The starting design is a 71-residue minibinder aimed at an HTH gntR-type domain-containing protein from Bacillota. Its second and third helices lie across the target's strands and a neighboring helical stretch. All structures and binding outcomes here are predictions, not measurements.

Target sequence: MPKYKKIADKIRDKIMTHEYPIGTKLPYEYVLCVNYHCNKETMKKALDILVKEGLIIRRRGAGTFIKDISLDDKPNSIFNRSLTKRFETSKVSSDVIEFEVIPCDEFLAGKLQIEIGDFVYHIIRNRYVDGKPYLIDISYIPLNQIPNLKIQILKGSIYDYISKELNLKLQSCHISISSALSTSLEQDFLGLKENEPYIQEEQVAYLSNNTIFEYTLSRYHYAHYEFQTIFVNG

Starting design: MRRRRRYSREEIKRILESVEKRLEKRGGPKAKQALKILRGLMKEFKEEPDEDSLEILARMARRLLAIAESD

Predicted structure:
Amino acid sequence: MPKYKKIADKIRDKIMTHEYPIGTKLPYEYVLCVNYHCNKETMKKALDILVKEGLIIRRRGAGTFIKDISLDDKPNSIFNRSLTKRFETSKVSSDVIEFEVIPCDEFLAGKLQIEIGDFVYHIIRNRYVDGKPYLIDISYIPLNQIPNLKIQILKGSIYDYISKELNLKLQSCHISISSALSTSLEQDFLGLKENEPYIQEEQVAYLSNNTIFEYTLSRYHYAHYEFQTIFVNG
Amino acid sequence: MRRRRRYSREEIKRILESVEKRLEKRGGPKAKQALKILRGLMKEFKEEPDEDSLEILARMARRLLAIAESD
Repeated sequence: MPKYKKIADKIRDKIMTHEYPIGTKLPYEYVLCVNYHCNKETMKKALDILVKEGLIIRRRGAGTFIKDISLDDKPNSIFNRSLTKRFETSKVSSDVIEFEVIPCDEFLAGKLQIEIGDFVYHIIRNRYVDGKPYLIDISYIPLNQIPNLKIQILKGSIYDYISKELNLKLQSCHISISSALSTSLEQDFLGLKENEPYIQEEQVAYLSNNTIFEYTLSRYHYAHYEFQTIFVNG
Repeated sequence: MRRRRRYSREEIKRILESVEKRLEKRGGPKAKQALKILRGLMKEFKEEPDEDSLEILARMARRLLAIAESD
């Protein structure tokens, strides 16, 4: 293992154990070199690894700081996309507007990678946080992947049912974001006016065995939608 | 989707039981799959769900029958 990589590991451990507190300034590079018994070039390489990993940030003229990851609050993973993971469970409620079984058409067969005619749950839920409308979910779930959905499950977290009751492992979620003018659905349930837009997340979600278990359109009031991410050059 | 008519709990029970009987009589792979789903709905019905949930159960039961009879 290269020395700079070993030093990066040691600094990372101190960040993770809060020996270097979140949001504080790292010691100056020359102090780090003394403490870790290395030259400047080695320490620069070690710190560059930690910058690439998003653990520290350089502020021009001010130094190197432990990144305050609490500003992002939640990891960008499929486990944390459910409302009950983003908010306290007691604050989330749902009204089930539609819950039916339909035969899969050609469009859904393409989205879900199943056969035309296979049974699919079609679910529309109005989701609330703190008693206020938050989003409308329009979900399509193949019965072959997720059996025995019930209205009580739909009033809570479908992802919790999948992970905890069915013991299935979620792998990834592929998301597309778009907007459109409201229809009667969003006007009735999100309080949008006729000429106001909704923001839509179109999602395809995968199990660890690479099968698709859900195709969902999540529609938000435009005023309350925010999406943040970090693109990192390698 | 618009509601057509509210049904009493007893009317919904009769709808569920009627759909079960017709799916059993029809047979075949789609009817067998529909019957498994229906029996899950019948268990949920016995848990005494609220009026809106009862209407959803009745609509799904009729949908399952229509799908099984369409070929």

The binder's I37, I56, M60 and L64 cover a largely hydrophobic target surface that includes F99, V101 and I151, while its E44 and D50 make polar contacts alongside. Each variant is compared with the parent sequence, the best design so far. Swapped residues are always the binder's, and the partners they touch are the target's.

## Variant 1

The swaps are K30→L, I37→K and I67→L. K30 has no steady partner, I37 touches V101, F119 and L143, and I67 touches P103 and F119. Predicted binding is much weaker, and the complex cannot be modelled reliably. Lysine's charge may suit that hydrophobic patch poorly, though no swap is isolated.

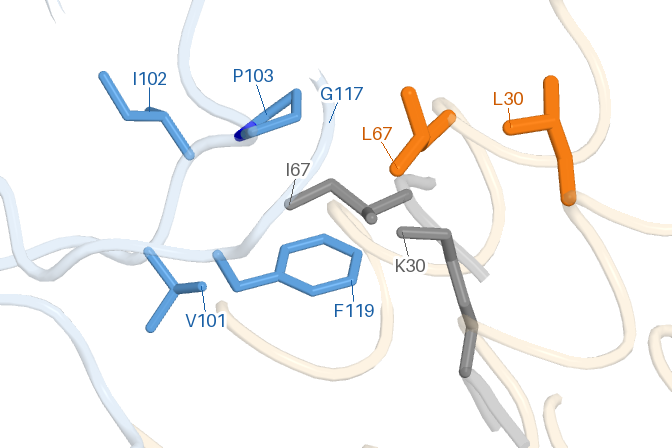
I67→L and K30→L near target V101, P103 and F119, with old side chains gray, new ones orange and target residues blue. In every panel, a dashed line is a polar contact in that particular model; only those that persist from model to model count as bonds in the text.

## Variant 2

I56→L changes a residue resting against V96, F99 and I151. Computed binding goes up, and this becomes the parent sequence. Leucine trades F99 for E98, while binder R59 gains a salt bridge to E98 and M60 reaches Y121. Moving the side chain's branch outward probably lets helix 3 settle better.

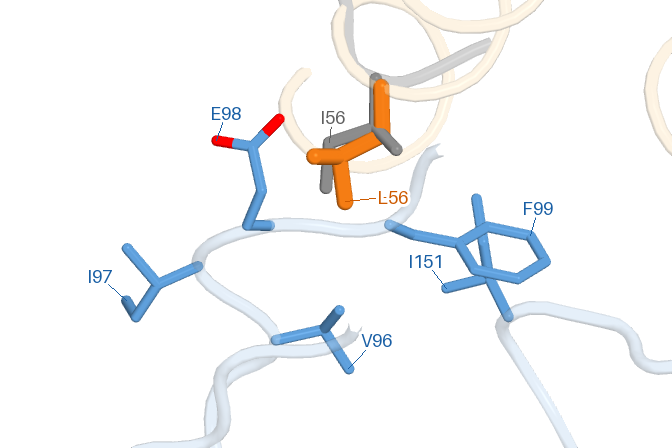
I56→L with target V96, E98, F99 and I151.

## Variant 3

This variant combines Q33→L, E44→R, D50→W and M60→D. Q33 touches F119, E44 hydrogen-bonds to the backbone of I151 and Q152, D50 pairs with K155, and M60 covers F99, E100, V101 and Y121. Predicted affinity falls sharply, with no dependable placement. Removing acids near target lysines and adding one beside E100 are both plausible causes.

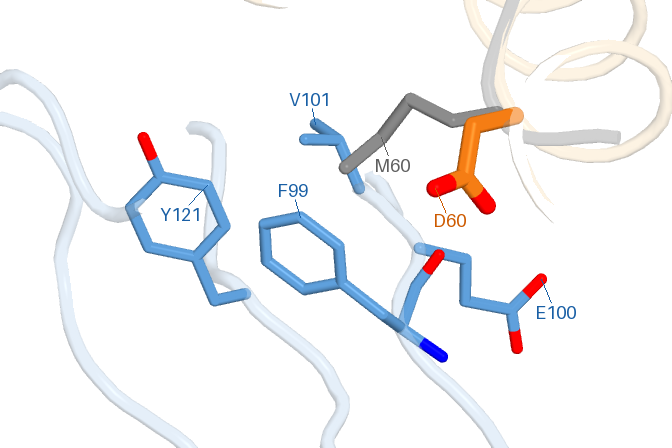
M60→D laid onto the earlier pose, with target F99, E100, V101 and Y121.

## Variant 4

Q33→K, R59→Y and I67→M alter contacts with F119, with I97 and E98, and with V101, P103 and F119, respectively. The combination is predicted to be severely damaging, and its docking is uncertain. Tyrosine cannot keep arginine's salt bridge to E98, which may contribute.

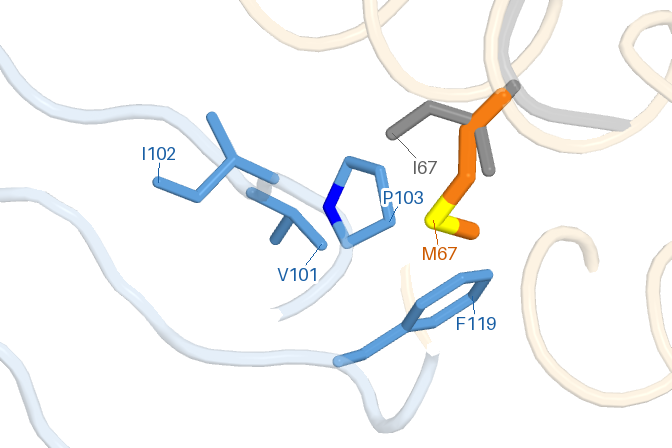
I67→M laid onto the earlier pose, with target V101, P103 and F119.

## Variant 5

L57→I reshapes a side chain touching I151. The swap is predicted to be tolerated, with no clear gain, so the parent sequence stays. Isoleucine keeps the contact, and binder R63 gains a salt bridge to E100. Either isomer appears adequate.

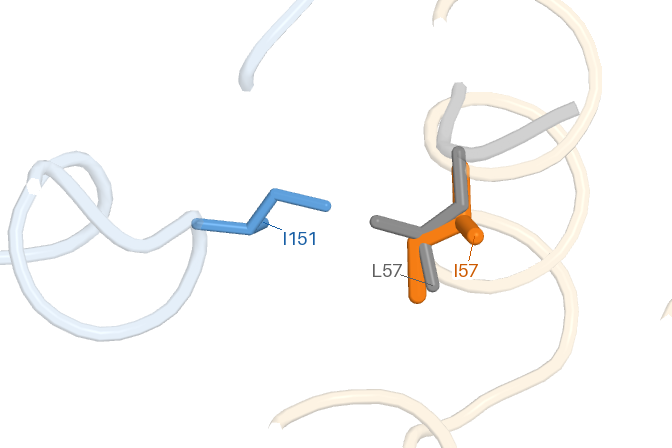
L57→I beside target I151.

## Variant 6

E44→D shortens the acid that lies against K150 and I151 and bonds to the backbone of I151 and Q152. Computed binding goes down. Aspartate retains only K150, and binder E47 loses its salt bridge to that lysine. The charge is unchanged, so reach is the likely problem.

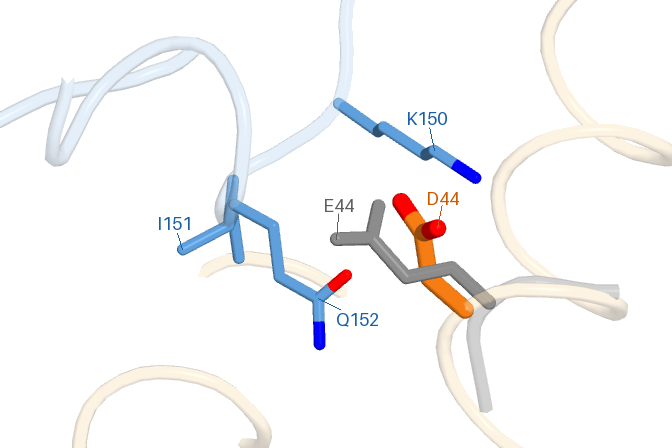
E44→D with target K150, I151 and Q152.

## Variant 7

Q33→N, L57→H and I67→L replace residues touching F119, I151 and the V101/P103/F119 patch, respectively. The variant scores far below the parent sequence and yields no trustworthy complex. Polar histidine may be a poor neighbor for I151, but the effects cannot be separated.

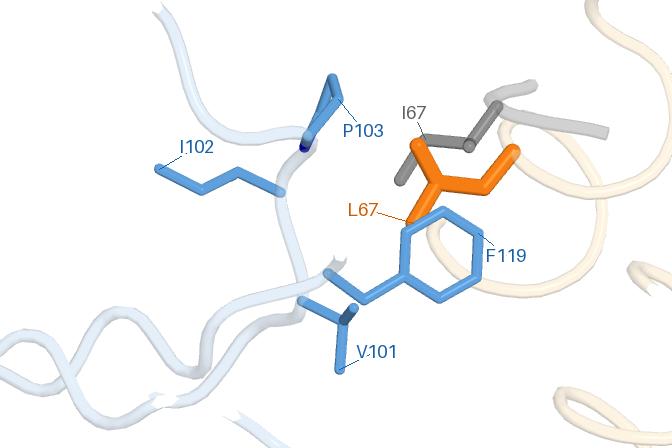
I67→L with target V101, I102, P103 and F119.

## Variant 8

Here the swaps are Q33→E, A34→G, L57→F and M60→L. Q33 touches F119 and A34 grazes it, L57 meets I151, and M60 covers F99 through V101 and Y121. Predicted binding is much weaker, and the binder's position is unresolved. Glycine could loosen helix 2, and phenylalanine could crowd I151.

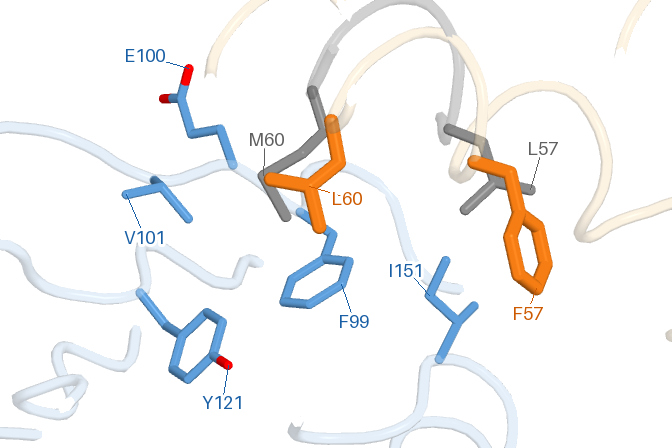
M60→L and L57→F with target F99, V101, Y121 and I151.

## Variant 9

L41→I, E44→D, E47→M and D50→K come together. L41 brushes F99, E44 grips the K150–Q152 stretch, and E47 and D50 pair with K150 and K155. Predicted affinity falls steeply, leaving no reliable binding geometry. Shortening one acid, removing another and reversing a third probably undoes the match to the target's lysines.

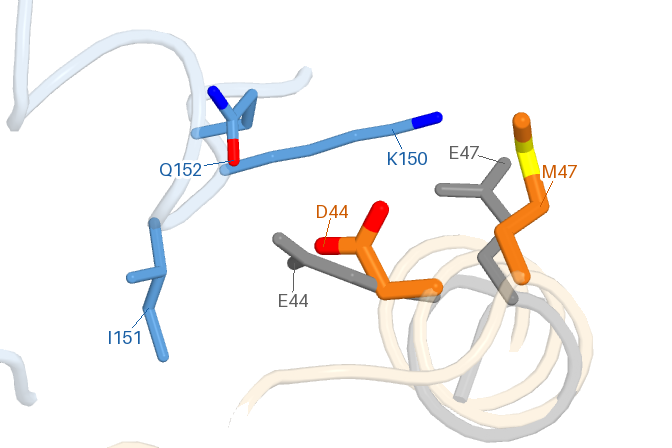
E44→D and E47→M with target K150, I151 and Q152.

## Variant 10

The swaps are G40→T, S53→T and M60→A. G40 has no steady partner, S53 touches I151 and hydrogen-bonds to K155, and M60 spans F99 through V101 and Y121. Predicted binding is much stronger, and all three carry forward.

T40 lightly meets P147 and N148, T53 keeps serine's contacts, and A60 just reaches F99. Binder R63 gains a salt bridge to E100. Less bulk at 60 may let the helix seat better, but the credit belongs to the set.

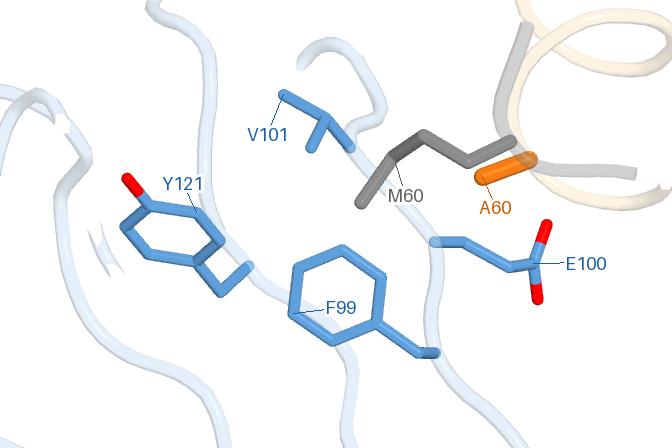
M60→A with target F99, E100, V101 and Y121.

## Variant 11

E44→D is made alone in the new parent sequence, where glutamate still contacts K150, I151 and Q152. Computed binding goes down sharply. Aspartate keeps K150 and the I151 backbone bond but loses its packing against I151 and its bond to Q152. Binder L41 gains contact with F99, yet this apparently cannot make up for the shorter reach.

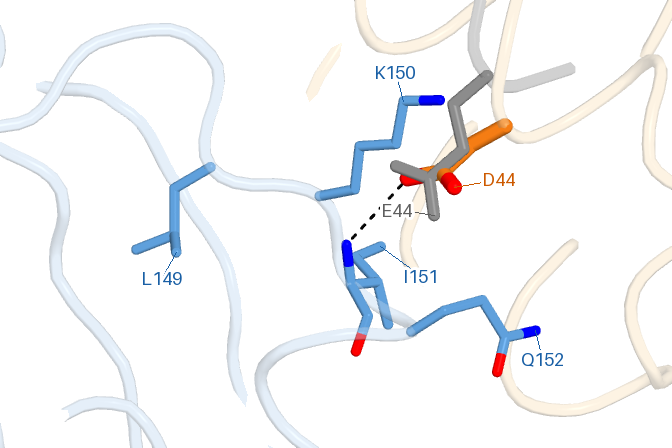
E44→D with target L149, K150, I151 and Q152.

## Variant 12

Q33→E, E44→Q, D50→Q and R63→Q change residues that engage F119, the K150–Q152 stretch, K155 and E100, respectively. The set is predicted to be highly damaging, and no credible arrangement emerges. Glutamine can hydrogen-bond but cannot form salt bridges, so lost charge pairing is a reasonable suspect.

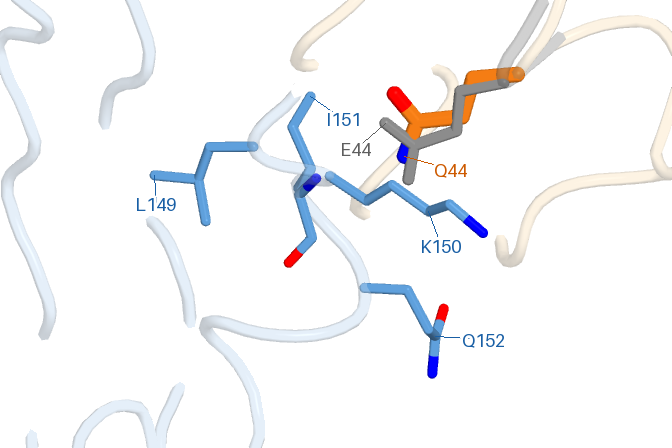
E44→Q laid onto the earlier pose, with target K150, I151 and Q152.

## Variant 13

This variant makes R3→N, K36→Q, I37→V and K43→E. Only I37 has steady partners beforehand: V101, F119 and L143. It scores above the parent sequence and replaces it.

V37 keeps V101 and L143, Q36 grazes P147 and N148, E43 approaches K150, and N3 stays free. Binder K30 gains a hydrogen bond to the G117 backbone. Less positive charge near K150 may help, though no swap is tested alone.

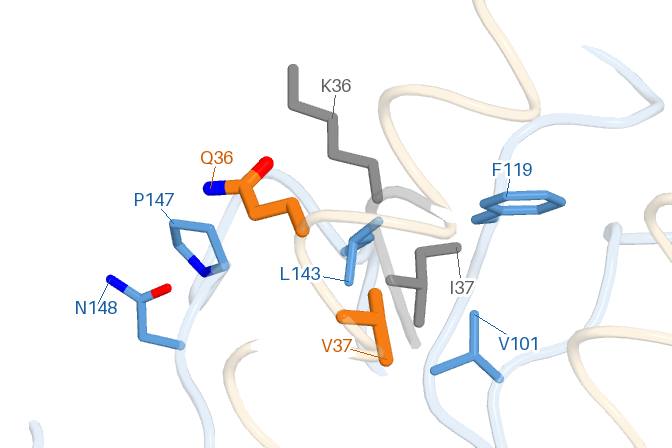
I37→V and K36→Q with target V101, F119, L143, P147 and N148.

## Variant 14

V37→A, E44→D and D50→E alter contacts with V101 and L143, with K150 through Q152, and with K155, respectively. Predicted affinity falls a long way. A37 loses L143, D44 loses Q152, E50 loses K155, and binder E47 no longer pairs with K150, although some packing appears elsewhere. Both acids keep their charge, again suggesting that length matters.

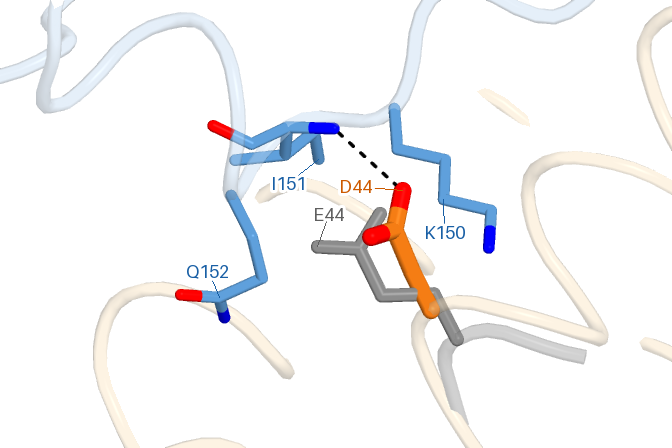
E44→D with target K150, I151 and Q152.

## Variant 15

The swaps are E47→A, T53→S and I67→T. E47 pairs with K150, T53 meets I151 and K155, and I67 touches I102, P103 and F119. Computed binding is about level, and the swaps are not kept. A47 loses the salt bridge, S53 preserves its contacts, and T67 adds packing and a backbone hydrogen bond with V101. Gains may offset losses.

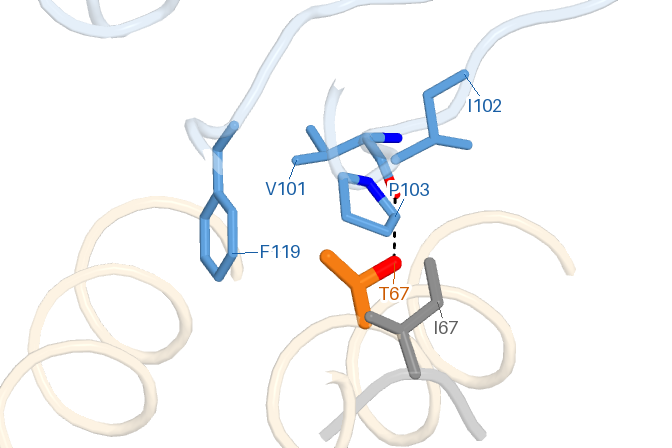
I67→T with target V101, I102, P103 and F119.

## Variant 16

E51→D shortens a helix 3 residue with no steady target partner. Predicted binding is essentially unchanged, and the parent sequence stands. Aspartate also makes no contact, which probably explains why length matters less here than at 44.

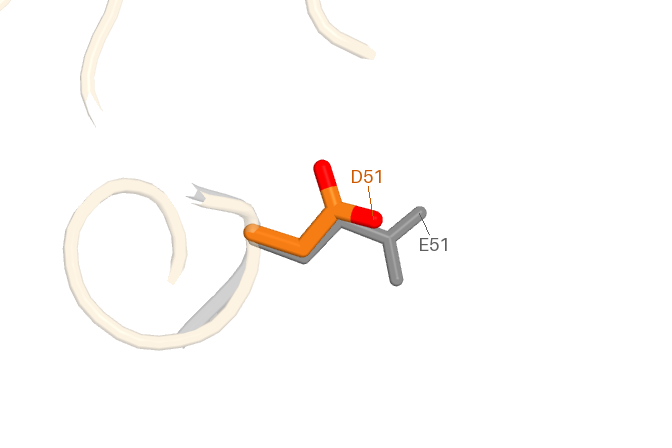
E51→D, with no target residue close enough to draw.

## Variant 17

L65→A trims another helix 3 residue without steady target contact. It is predicted to be tolerated, brings no advantage and is not retained. Alanine also stays clear of the target, so bulk here seems unimportant to the interface.

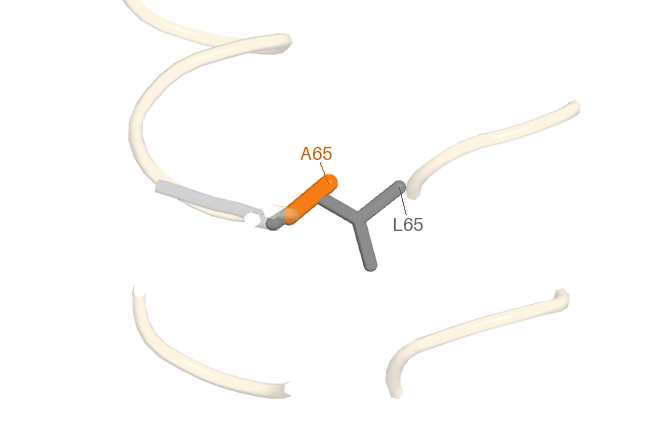
L65→A, with no target residue near enough to show.

## Variant 18

R2→P, L57→I, A68→V and D71→M are combined. L57 touches I151, while the others lack steady partners. The set is predicted to be advantageous and is kept.

M71 rests against P103 and F119, and V68 grazes F119, which I67 gives up. I57 only brushes I151, and P2 stays free. Since L57→I alone was neutral earlier, added hydrophobic cover at the binder's end is the likelier explanation.

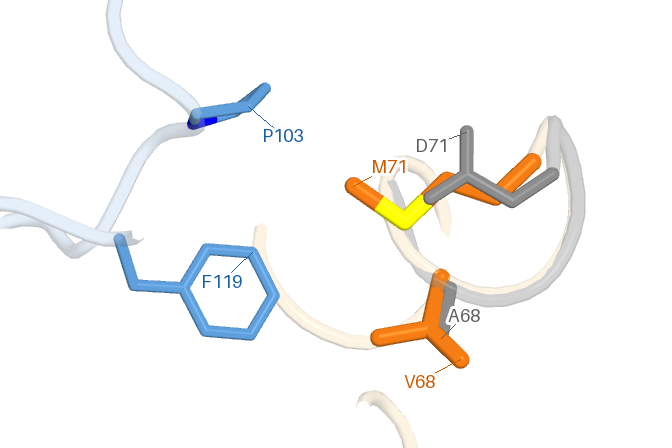
D71→M and A68→V with target P103 and F119.

## What this target wants

The best design overall is variant 18, which also carries the swaps from variants 2, 10 and 13. Its interface is confidently modelled, and its predicted binding is much stronger than the starting design's.

Final design: MPNRRRYSREEIKRILESVEKRLEKRGGPKAKQALQVLRTLMEEFKEEPDEDTLELIARAARRLLAIVESM

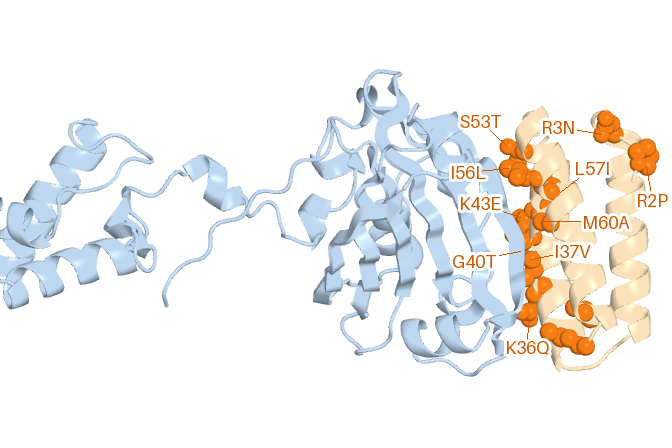
The whole final complex, with the target pale blue, the binder pale orange and side chains that differ from the start as orange spheres.

The predictions favor fitted hydrophobic side chains over the target's strands: binder L56 against V96 and I151, V37 and L64 against V101, a small A60 against F99, and I67 and M71 around P103. Of these, only leucine at 56 is supported by a single swap.

Around this core, they favor well-placed polar groups. The clearest case is glutamate at binder position 44, long enough to reach the backbone of both I151 and Q152. Binder D50 and a hydroxyl at 53 engage K155, E43 and E47 face K150, and R63 pairs with E98 and E100. Binder positions 51 and 65 tolerate the shorter residues tried.

The firmest thing to avoid is aspartate at 44. On weaker evidence from combined swaps, the predictions also disfavor charge in the hydrophobic core, positive residues facing the target's lysines, and replacing Q33 beside F119.